The target is the Mu-like prophage protein gp16 from Desulfovibrio.

Target sequence: MSGKQPDPFRKGLIASVKIAQKDMALDDATYRDLLQSVTGYDSAAKCTVPQLKAMLAEFRAKGWTPRPRRPKAVPPELRPLHGKIAALCVAVGRPIAYADAIIRRQSKNSAELGTADRAQLTACVAALVRQQARETGG

Starting binder: DNVLEVDLNMSPEEIKREIESFLDNAKMLVVDNGRVSFQISPINYFWVFREGGKFVVRHRVYESYVFDTFREVRRFLRRKVREILR

All structures and binding outcomes here come from computation, not experiment.

## Variant 1

Y45->M/S64->V/F67->A underperforms the starting baseline by a wide margin in silico. Binder Y45, on strand 3, rests against target I96, while S64 only grazes the target and F67 makes no consistent contact. The variant has no reliable docked position. Losing the ring at 45 may matter, but the edits cannot be separated.

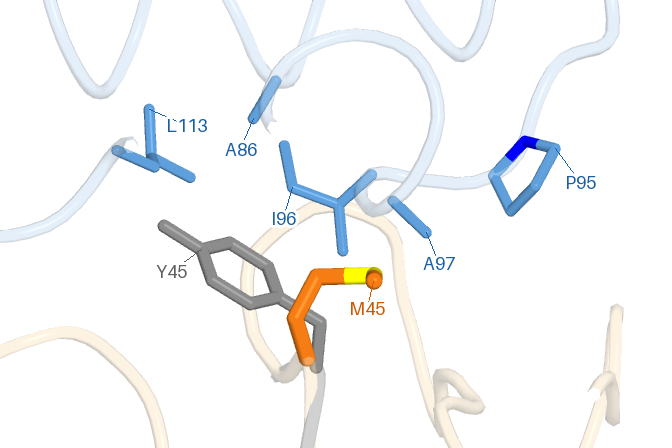
Y45->M is overlaid on the earlier pose near target A86, I96 and L113, with the old side chain gray, the new one orange and target residues blue. In every panel, a dashed line is a polar contact in that particular model; the text follows the consensus of the predictions, so the two can differ.

## Variant 2

Y45->W underperforms in silico. Tryptophan keeps an aromatic ring where tyrosine meets target I96, yet the binding mode becomes uncertain. Aromatic character alone seems insufficient, so tyrosine's size or hydroxyl may count.

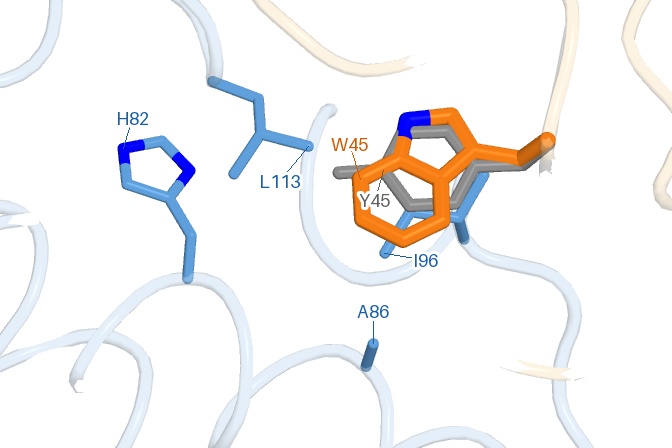
Y45->W is overlaid on the earlier pose near target H82, A86, I96 and L113.

## Variant 3

With Y45->K, the design underperforms sharply in silico and cannot be placed reliably. A flexible, charged chain is probably a poor substitute for a ring against the hydrophobic target I96.

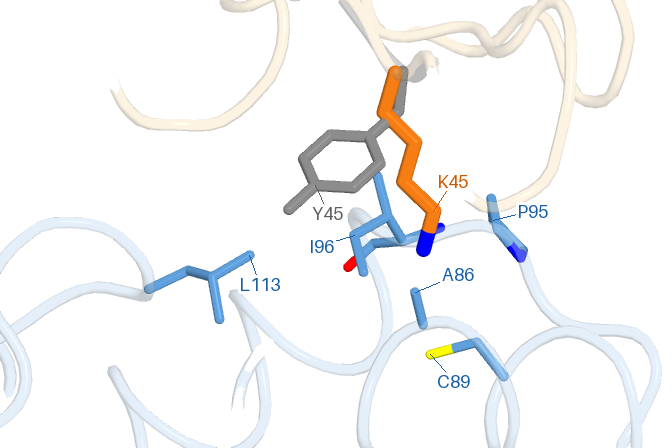
Y45->K is overlaid on the earlier pose near target A86, I96 and L113.

## Variant 4

S37->P/Y45->I falls far below the baseline in silico, with no dependable pose. Binder S37, on strand 2, only brushes target I96 and A97, but proline removes a backbone hydrogen-bond donor and could disturb the sheet. Isoleucine at 45 is hydrophobic but lacks tyrosine's reach. Either edit could be responsible.

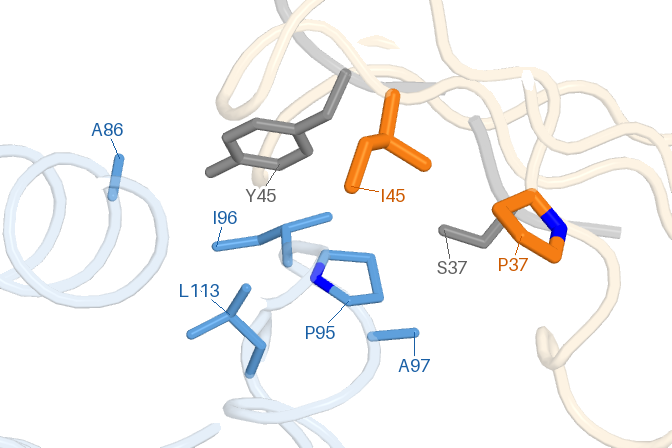
S37->P/Y45->I is overlaid on the earlier pose near target P95, I96 and A97.

## Variant 5

Y62->H/E72->Q underperforms in silico and leaves the docking uncertain. Binder Y62, on strand 5, lies against target V74 and R79, whereas E72, on helix 3, has no regular partner on the target. The smaller, more polar ring at 62 is the likelier cause, though it is not tested alone.

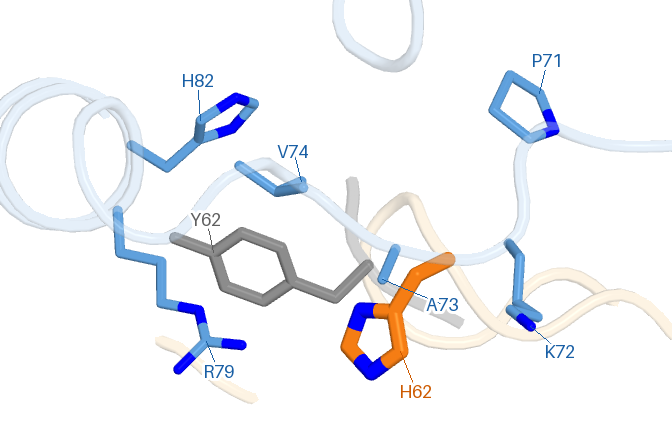
Y62->H is shown near target V74, R79 and H82.

## Variant 6

The pair V30->Y/Y65->L underperforms in silico, and no clear binding mode emerges. Binder V30, on strand 1, barely reaches target A97, and Y65, on strand 5, makes no stable contact. These marginal contacts do not explain the loss.

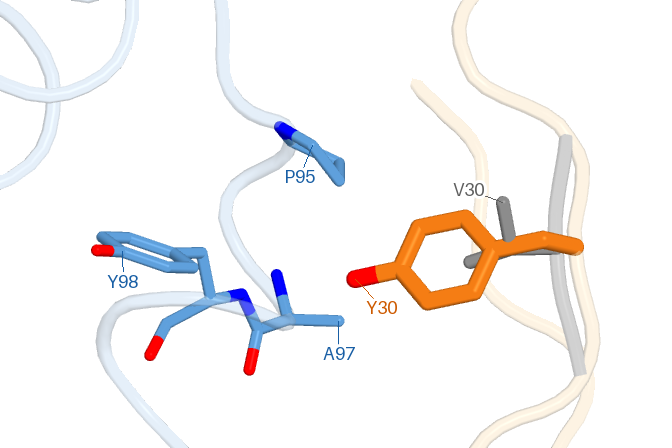
V30->Y is overlaid on the earlier pose near target P95, A97 and Y98.

## Variant 7

W47->F outperforms the baseline in silico and replaces it. On binder strand 3, tryptophan contacts target I96 and D100. Phenylalanine keeps I96 and releases D100, while binder V30 gains contact with target P95. The smaller, wholly nonpolar ring may let the sheet sit more closely against this hydrophobic patch.

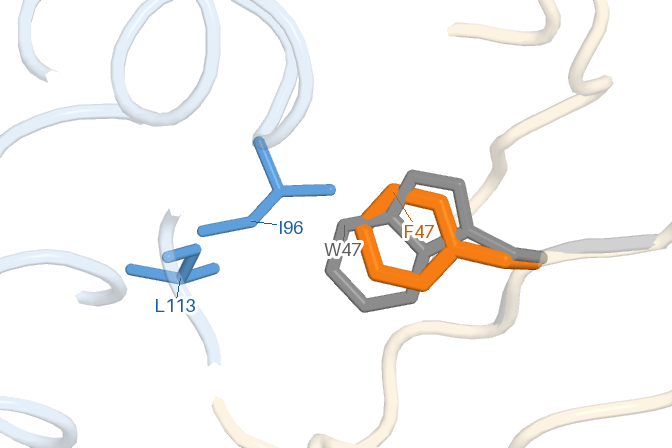
W47->F is shown near target I96 and L113, with the old binder overlaid on the new pose.

## Variant 8

P42->L/D68->E underperforms heavily in silico, without a trustworthy pose. Both binder positions lie in loops: P42 sits against target V90, and D68 only skims target R60. Leucine stays hydrophobic but gives up proline's backbone constraint, which may matter more than lengthening the acid at 68. Neither edit is isolated.

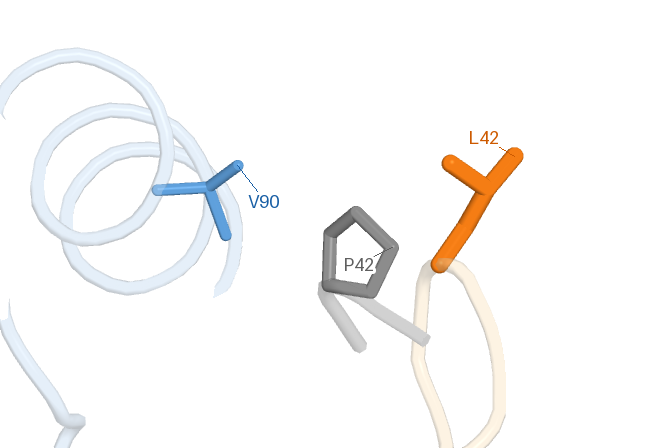
P42->L is overlaid on the earlier pose beside target V90.

## Variant 9

For F47->R, the result in silico is severe underperformance. The ring against target I96 becomes a charged chain, and the binder loses its defined position. Although target D100 offers an opposite charge nearby, this site appears to need nonpolar packing.

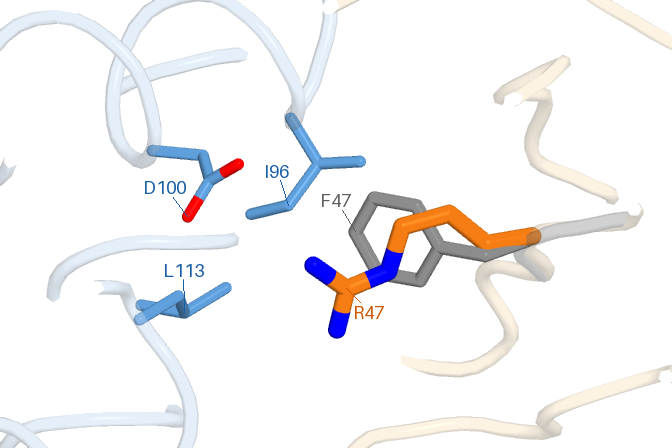
F47->R is overlaid on the earlier pose near target I96, D100 and L113.

## Variant 10

Y62->V underperforms by a large margin in silico, and its docking is unresolved. Valine suits a strand but is probably too short to replace tyrosine's contacts with target V74 and R79.

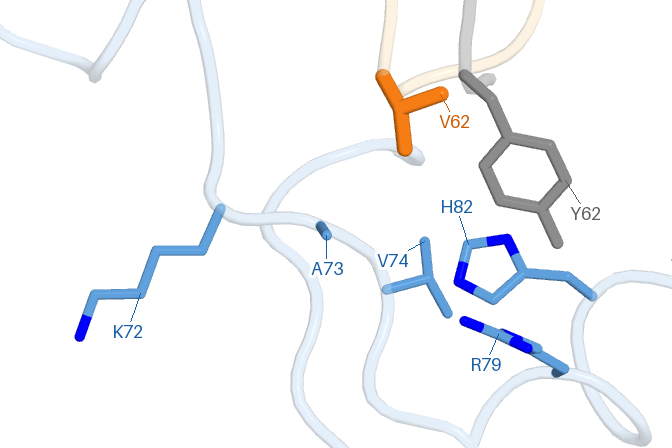
Y62->V is shown near target V74, R79 and H82.

## Variant 11

N33->E underperforms in silico. This binder loop position touches target R104 before and after the edit, but the new acid forms no salt bridge. Binder S64 also gains contact with target P71. The contacts give no clear reason for the decline.

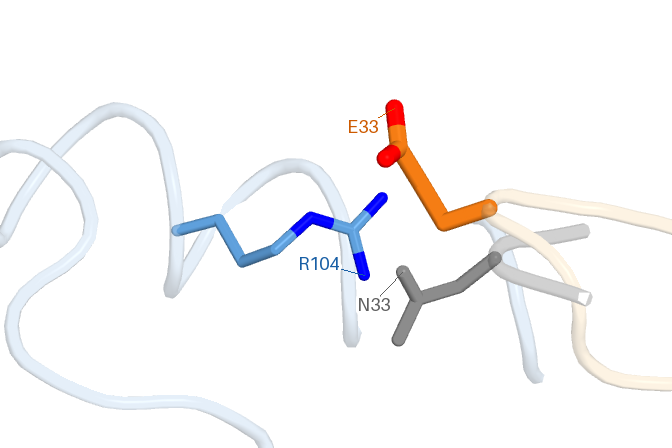
N33->E is shown beside target R104.

## Variant 12

Y62->R also leaves the design underperforming in silico. Arginine still reaches target R79, but loses V74 and brings two positive charges together. Repulsion and the missing ring plausibly outweigh a new contact between binder S64 and target P71.

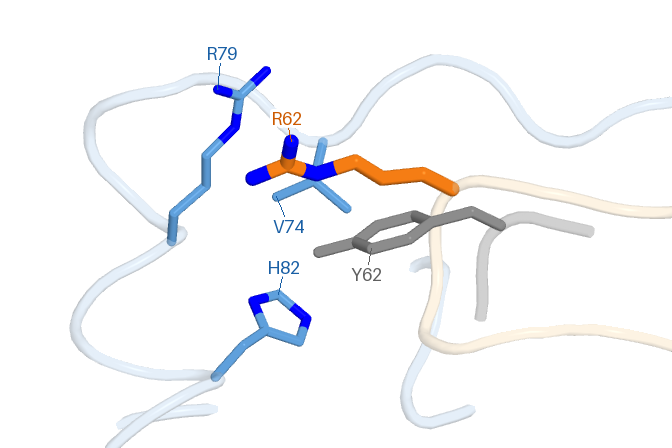
Y62->R is shown near target V74, R79 and H82.

## Variant 13

K54->S/R60->M performs on a par with the baseline in silico and is not retained. On binder strand 4, K54 grazes target P66, and serine grazes both P66 and target R60. Binder position 60 makes no consistent contact as either residue. Binder P42 loses target V90, with no apparent net cost. The two positive charges seem dispensable in this pose.

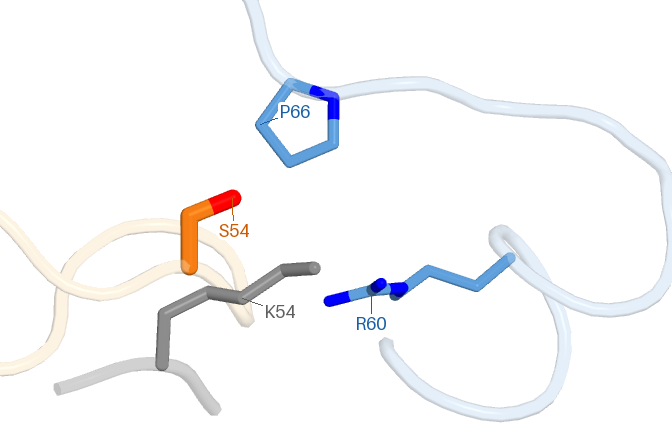
K54->S is shown near target R60 and P66.

## Variant 14

P42->Q/V61->Y/V66->A outperforms the baseline in silico, and all three edits are carried forward. The pose shifts. In a binder loop, V61 contacts target V74, H82, L113 and G114; Y61 instead lies against V74, R79 and H82, and its backbone hydrogen-bonds to that of V74. Binder position 42 moves from target V90 to A87, and position 66, on strand 5, loses its faint contact with target P68.

Unedited binder residues also change partners. Y45 gains a hydrogen bond to target H82, while Y62 leaves V74 and R79, meets P71 and hydrogen-bonds to E112. The new ring at 61 appears to take over the former site of Y62, though this variant alone cannot assign the gain to one edit.

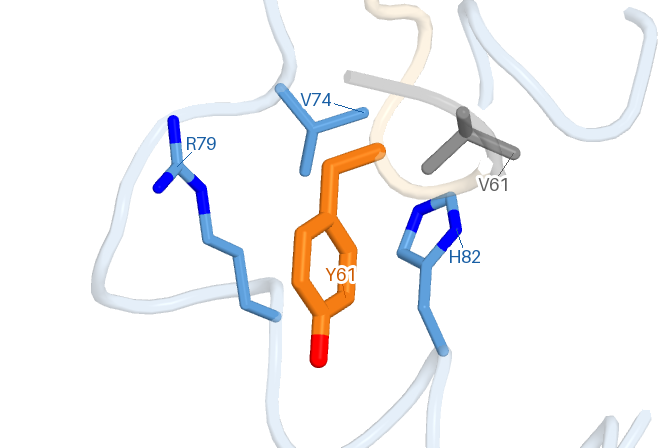
V61->Y is shown near target V74, R79 and H82, with the old binder overlaid on the new pose.

## Variant 15

S37->T/I43->G/R58->Q underperforms substantially in silico and has no reliable pose. Binder R58, on strand 4, forms a salt bridge with target E112 that neutral glutamine cannot make. S37 and the loop residue I43 touch the target only lightly, the latter at G83 and A86, though glycine could loosen the loop. The lost charge is a plausible but unproven cause.

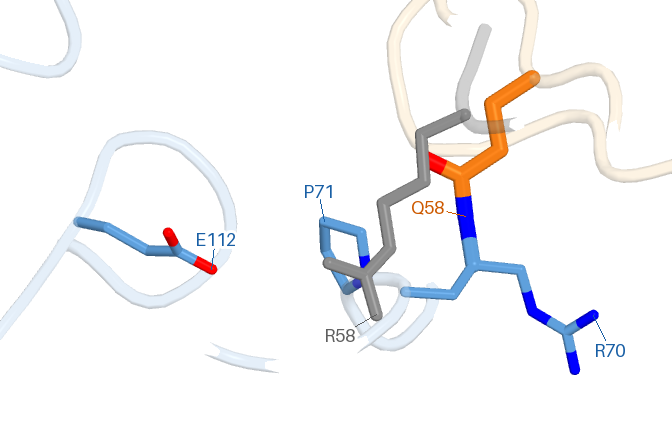
R58->Q is shown near target R70, P71 and E112.

## Variant 16

Y45->H/R50->A/E51->F drops well below the baseline in silico, with uncertain docking. Binder Y45 now hydrogen-bonds to target H82 and contacts A86, I96 and L113, and histidine is probably too short and polar for both roles. R50 and E51, on the same strand, have no steady target partners. The edits are confounded, but the result agrees with the earlier replacements of Y45.

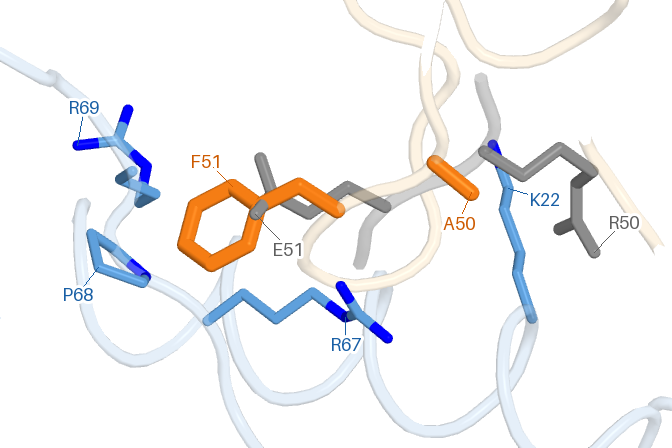
R50->A/E51->F is overlaid on the earlier pose near target R67, P68 and R69.

## Variant 17

E51->R/Y62->V greatly underperforms in silico and yields no settled binding mode. Binder Y62 now contacts target P71, G114 and T115 and hydrogen-bonds to E112, while valine has neither its reach nor its hydroxyl. The charge reversal at 51 may contribute, but Y62->V alone is already costly in variant 10.

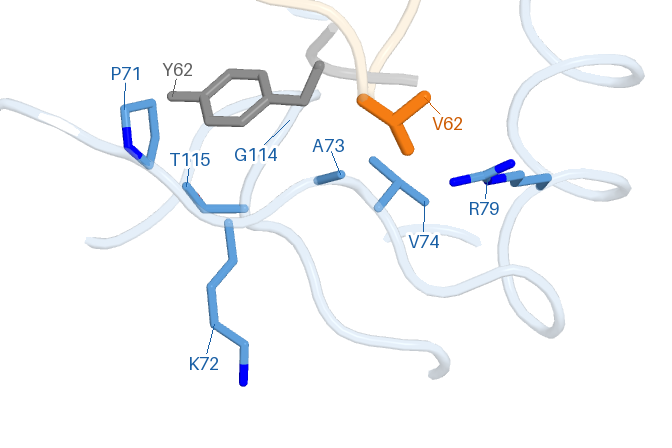
Y62->V is overlaid on the earlier pose near target P71, G114 and T115.

## Variant 18

Q42->P/A66->V outperforms the baseline in silico and is kept. Binder position 42 returns from target A87 to V90, and V66 meets target P68, which alanine does not consistently reach. Binder E51 also gains contact with P68. Restored nonpolar packing may explain the gain, though the two reversions are not separated. This design differs from variant 7 only by V61->Y, which supports crediting that edit for the advance over variant 7.

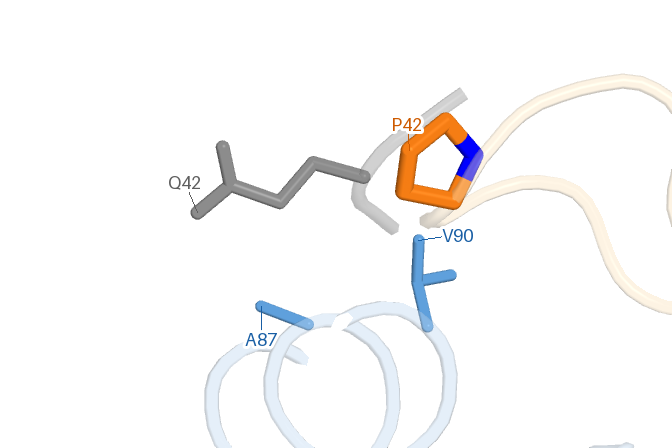
Q42->P is shown near target A87 and V90.

## Final design

Variant 18 is the best design overall. It carries W47->F/V61->Y, far outperforms the starting binder in silico and has a confidently predicted interface.

Final binder: DNVLEVDLNMSPEEIKREIESFLDNAKMLVVDNGRVSFQISPINYFFVFREGGKFVVRHRYYESYVFDTFREVRRFLRRKVREILR

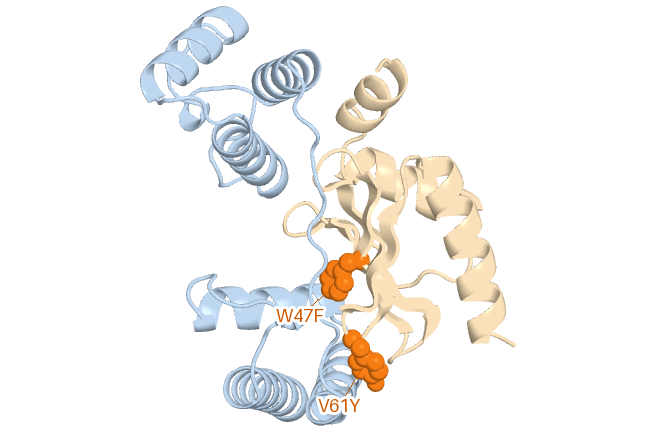
The final complex shows the target in pale blue and the binder in pale orange, with side chains that differ from the start as orange spheres.

## What the target favors

The predictions favor aromatic side chains at binder positions 45, 47, 61 and 62. Y45 covers target A86, I96 and L113 and hydrogen-bonds to H82. Beside it, phenylalanine suits I96 and L113 better than tryptophan does. Y61 lies against target V74, R79 and H82, with a backbone hydrogen bond to V74, while Y62 contacts P71, G114 and T115 and hydrogen-bonds to E112.

Around this core, the modelled interface places nonpolar binder residues on nonpolar target ones: M28 and V30 on P95, P42 on V90, and V66 on P68. Salt bridges join binder D32 to target R104, and binder R35 and R58 to target E112. None of these supporting residues is tested alone.

The predictions disfavor every tested replacement of binder Y45 or Y62, a positive charge at 47, and glutamate at 33. In particular, a nearby opposite charge on the target is not enough to make a charged side chain improve predicted binding.